Side-chain changes in a minibinder for a Crocosphaera protein

Our target is a DUF2489 domain-containing protein from Crocosphaera, possibly a single domain of it: MQNYNTPKQLNQIKSEIIETAKKMIENKIDLIEGCRRIDDLKYELDFRDQSLDTDDDFDDAFLTFKGVTSETDDIPIGEAMRNTWHPDSLARLDVKKEEYLAKVKNRILDDCRQIIDILL

We begin with this 73-residue helical minibinder: MSEKQRRRLRSIEALYAAMDEANRLLKIAQALGADDSIYPIIFEALAEKYGLDDRSADLFRKYLEFHFDAANN

Here is the predicted structure of the unmutated complex.
């Protein structure tokens, strides 16, 4: 795993956050997958960007992604992972996923719009 | 690395450690049927354990409030 603090690498991380958030808004990526990716990227940014101002509004905008990642860490995403589960368990987890996303989808998408505005 | 940046990194590490432990405690508490009274207990215990500064404690509180709101929707 590479641990770079160069300005080019930091801009790539910020760009990937923006692109992932856009895909989530456009319904081009699974919302849980998107939240996990943004949470991973924010973690990388927090530990690598020496110039990052610790603006409360910026950090607050990522809490939903971390919370969704935590709440859904037991839900398999993608064919390879899903193939390791019994079908009855997958059916139950799909219901759980749908019920949870109904509660939080608007928060996720609002925060996607907010982080795009902050980073652009 | 400047001393300001060292303090920032230590603060971030403490916050993520508190969040990670809270995630584990919340899953155990939910499996045991605990109600919403667990959230302020987890906040106070872990904010003290990891020595969260005021900013990190505020973020940690908001993080736990997300879990509370999602659970009680």

The site is mostly helical. On the target, it runs from Y43, D46 and F47 through a loop at residues 49–52 to an acidic stretch at D56, D59 and D60. It continues along L63, T64, K66, G67, S70 and E71, with V104 and R107 nearby. The binder meets this surface with its first and third helices.

All the structures and effects we discuss are model predictions, untested by experiment. Each mutant is compared with the parent sequence, meaning the best design up to that point.

1. N23D is predicted to improve binding greatly. In the binder's first helix, N23 hydrogen-bonds to target S70, and aspartate keeps that bond. A carboxylate may be the better acceptor for the serine hydroxyl. Elsewhere, binder D20 gains a salt bridge to target K66, while binder R8 and D69 lose theirs, so the benefit may not be purely local. This mutant becomes the parent sequence.

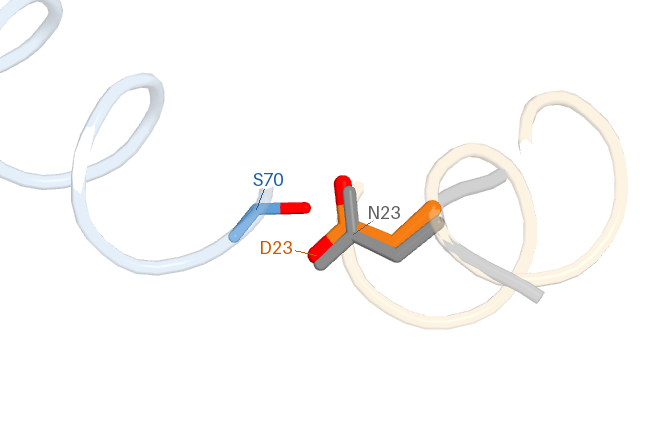
N23D beside target S70, with the old side chain in gray, the new one in orange and the target in blue. Here and below, any dashes link polar atoms that lie close in one sampled model; some don't hold up in repeat predictions, and the text doesn't count them.

2. With Y16D, predicted affinity decreases sharply. The tyrosine, in the middle of the first helix, lies against target Y43, D46, F47 and K66 and donates a hydrogen bond to D46. Aspartate trades all this for a salt bridge to K66, apparently poor compensation for a broad aromatic surface. We keep the tyrosine.

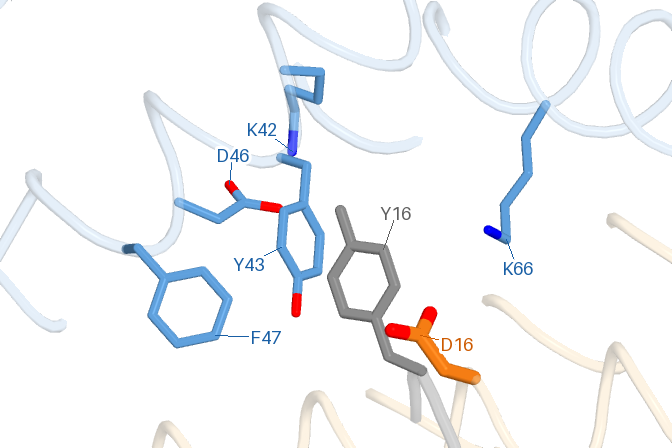
Y16D among target K42, Y43, D46, F47 and K66.

3. L59E ranks worse. This third-helix leucine rests against target D59 and D60. Glutamate reaches target L63, but it also puts a negative charge close to both aspartates, and repulsion is the likely cost. Leucine stays.

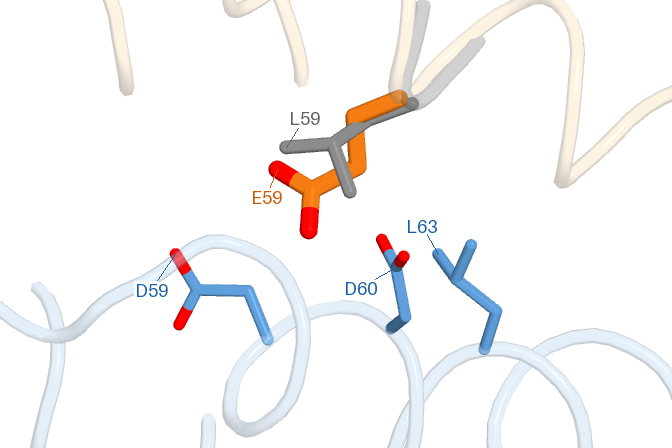
L59E with target D59, D60 and L63.

4. The double mutant F66S/A71K is far inferior by the score. Binder F66, in the third helix, covers target T64, G67, V104 and R107, whereas binder A71 only grazes target K103. The mutant cannot be placed reliably on the target, so we have no new contacts to read. Losing the ring is a plausible cause, though the added lysine could also contribute. Neither change is kept.

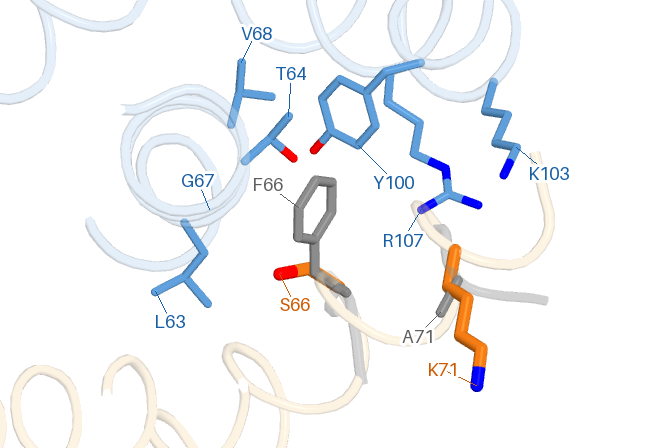
F66S/A71K laid onto the parent's pose, with target L63, T64, G67, V68, Y100, K103 and R107.

5. K4R leaves the ranking essentially unchanged. Near the start of the binder's first helix, neither lysine nor arginine makes a lasting contact with the target, and the charge is the same. The parent sequence stands.

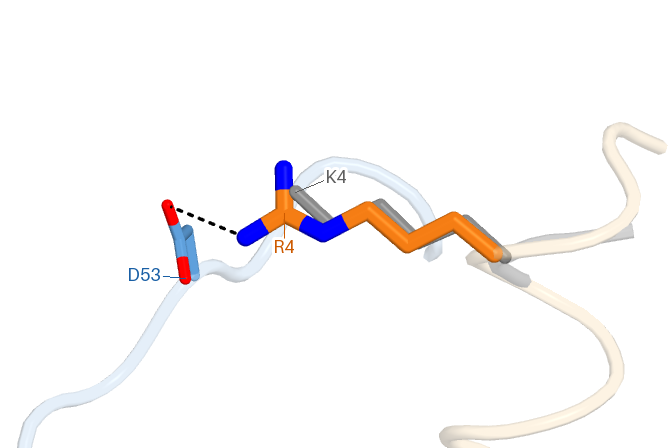
K4R and target D53.

6. Y16V is predicted to impair binding severely. The model no longer settles on a binding arrangement. Valine is hydrophobic, but it is short and has no hydroxyl to offer target D46. Together with Y16D, this suggests that the surface around target Y43 and F47 needs the tyrosine's reach, its hydrogen bond, or both. Y16 remains.

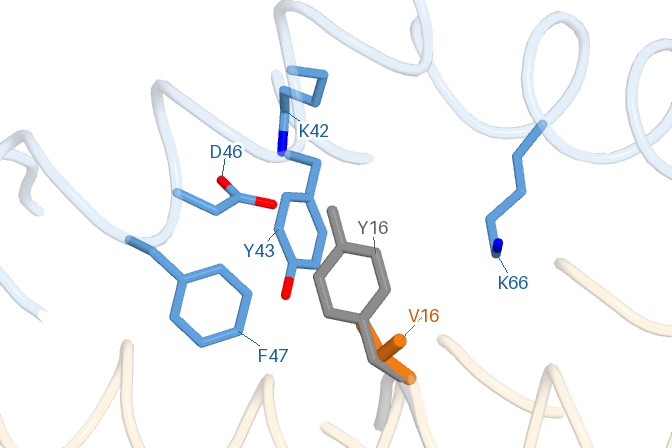
Y16V superimposed on the parent's pose, with target K42, Y43, D46, F47 and K66.

7. For Q30K, predicted affinity holds about level. The glutamine, late in the first helix, just brushes target E71, and lysine turns this into a salt bridge. An ion pair at the edge of an interface may earn little because water competes for both charges. We do not carry it forward.

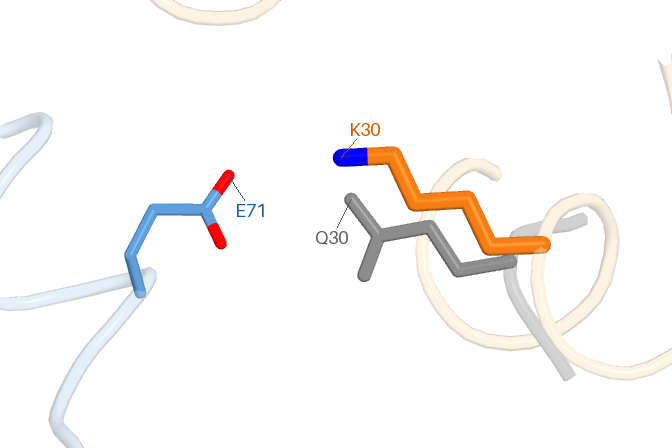
Q30K next to target E71.

8. M19I ranks about the same as the parent sequence. Both side chains lie against target K66 from the first helix, so either hydrophobic shape seems acceptable. Binder R8 regains its salt bridge to target D46, but other contacts disappear, including the hydrogen bond from binder H67 to target E71. Methionine is retained.

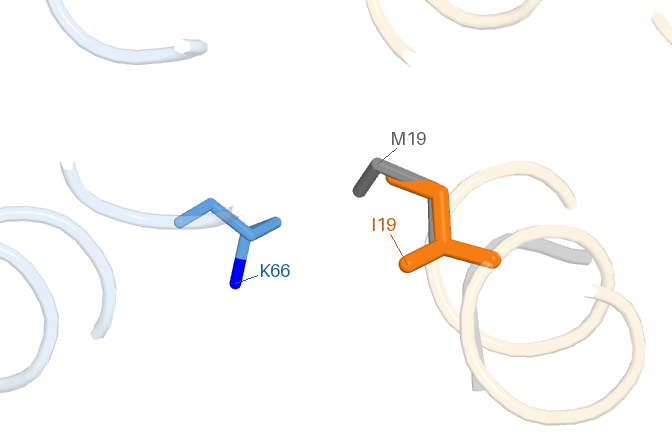
M19I against target K66.

9. D23E/F66L ranks much worse. At binder position 23, the longer glutamate still touches target S70 but loses the hydrogen bond. At position 66, leucine contacts target L63 and R107, giving up the ring's contacts with T64, G67 and V104. Both changes conserve the chemistry while altering the shape, and either could account for the drop. The parent sequence is unchanged.

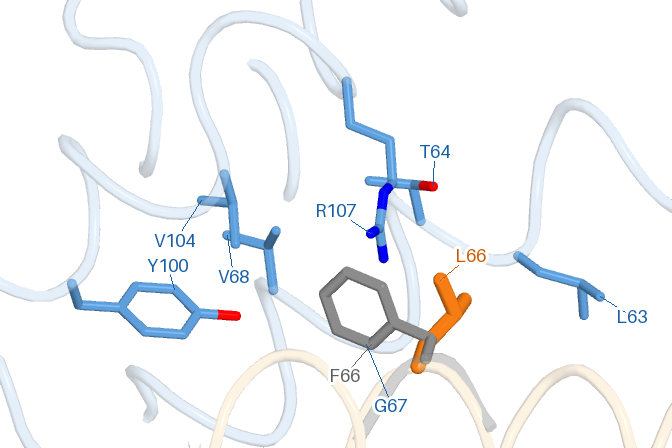
F66L with target L63, T64, G67, V68, Y100, V104 and R107.

10. Predicted affinity falls steeply with K4Q/F66Q. No dependable model of the complex emerges. Binder K4 has no regular partner to lose, so suspicion falls on replacing F66 with a polar amide over a largely nonpolar patch. Still, each F66 replacement so far comes with a second change, which leaves this an inference. We discard the pair.

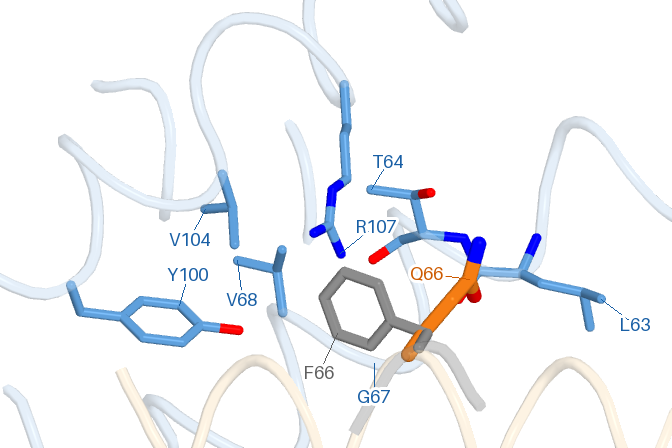
F66Q placed on the parent's pose, with target L63, T64, G67, V68, Y100, V104 and R107.

11. Q5H/Y63W is markedly inferior by the score. Binder Q5 makes only glancing contact with target Q50, while binder Y63, in the third helix, fits against target L63, K66 and G67. The mutant's position on the target is uncertain. Tryptophan may be too bulky for this close approach between helices, although we cannot separate its effect from the histidine's. Both original residues stay.

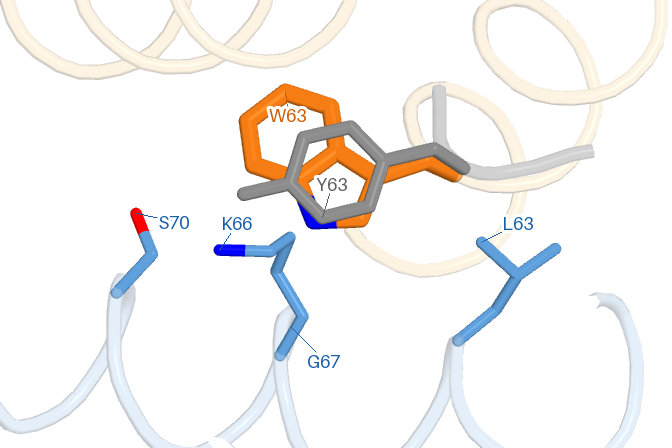
Y63W with target L63, K66, G67 and S70.

12. S37E/D69E makes no appreciable difference to predicted binding. Position 37, in the binder's second helix, stays clear of the target. At position 69, in the third, glutamate extends a marginal contact with target R107 into a salt bridge. As with Q30K, a new peripheral ion pair brings no net gain, and the pair is set aside.

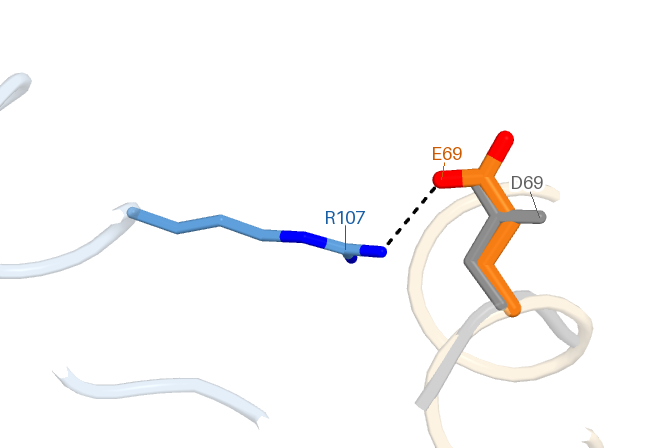
D69E and target R107.

13. E13R/Q30H is predicted to improve binding. At position 13 in the first helix, arginine lies against target F47, as glutamate did, while H30 gives up the faint contact with target E71. Salt bridges return between binder R8 and target D46, and between binder D69 and target R107. Arginine may better suit an aromatic ring in acidic surroundings, but neither change is tested alone. Both enter the parent sequence.

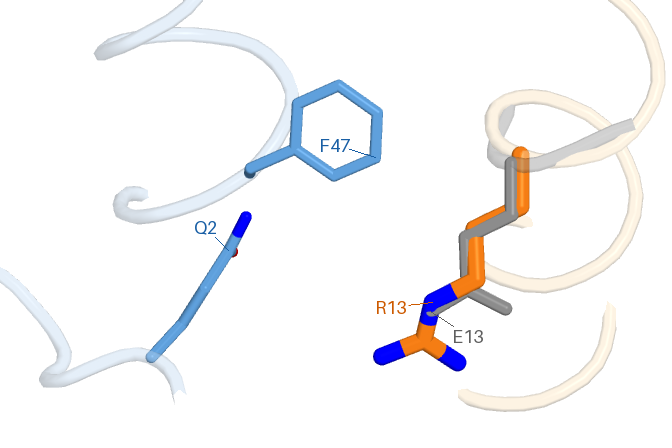
E13R with target Q2 and F47.

14. With R8M/D69E, predicted affinity decreases. In the first helix, methionine loses the arginine's salt bridge to target D46 and only skims target S51. Binder L9 also loses contact with target F47. E69 preserves the bridge to target R107, and this change appeared harmless in mutant 12, so R8M is the likelier cause. We keep R8 and D69.

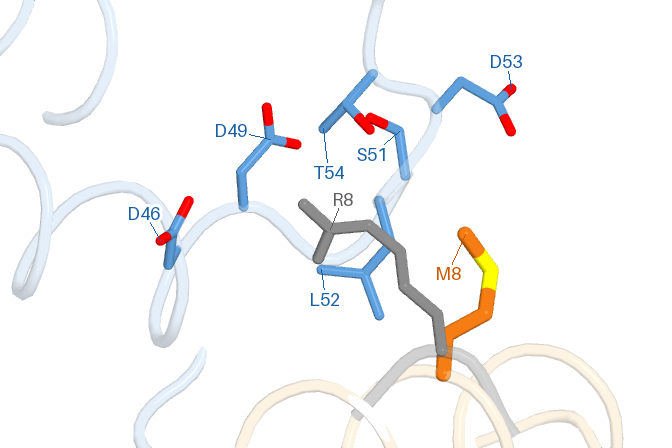
R8M with target D46, D49, S51, L52, D53 and T54.

15. E48K is superior by the score. Neither residue at this second-helix position engages the target, so direct contacts do not explain the gain. The charge reversal might favor approach to an acidic target, or it might stabilize the binder itself. K48 joins the parent sequence.

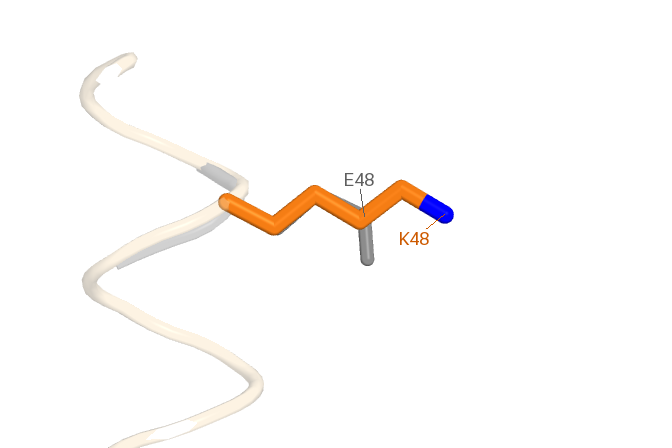
E48K, with no target residue near enough to draw.

16. K4E/F60L ranks better. Unlike the lysine, E4 makes contact with target L52. Binder Q5 also moves against L52, and binder R8 exchanges its salt bridge to target D46 for a hydrogen bond to the backbone of target D49. Position 60, in the binder's third helix, does not face a target residue with either side chain. The first helix seems to settle differently against the loop, but we cannot credit either change alone. Both are kept.

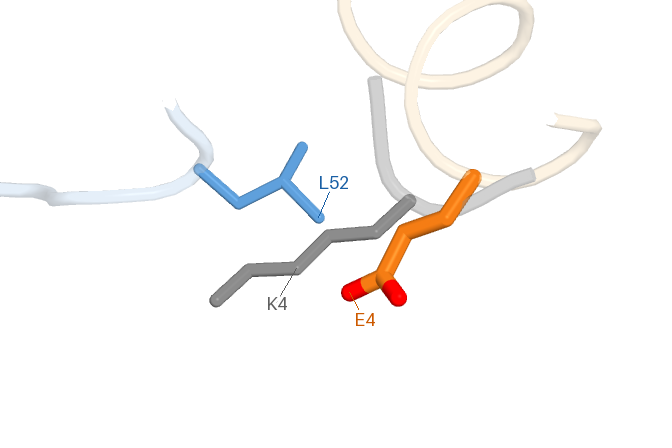
K4E beside target L52.

The best design overall carries K4E/E13R/N23D/Q30H/E48K/F60L. It ranks far better than the starting design, and its interface is modelled with confidence.

Its sequence is: MSEEQRRRLRSIRALYAAMDEADRLLKIAHALGADDSIYPIIFEALAKKYGLDDRSADLLRKYLEFHFDAANN

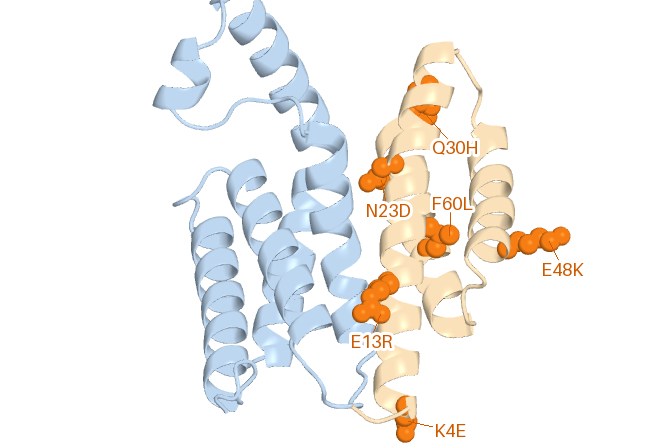
The final complex, with the target in pale blue, the binder in pale orange and the changed side chains as orange spheres.

So what does this target want? The predictions favor an interface built on aromatic residues: binder Y16 across target Y43, D46 and F47, and probably F66 over target T64, G67 and V104, with Y63 beside target L63 and K66. They favor a short acidic side chain at binder position 23 to hydrogen-bond with target S70, an uncharged leucine at position 59 facing target D59 and D60, and, more tentatively, arginines at positions 8 and 13 near target D46 and F47. Position 19 accepts methionine or isoleucine, and lysine is preferred to glutamate at position 48, away from the interface.

The same predictions argue against small side chains at binder position 16 and negative charge at 59. From paired changes, they also caution against removing the ring at 66, enlarging it at 63 or lengthening the acid at 23. Extra salt bridges at the rim appear to offer little compared with preserving the close fit at the center.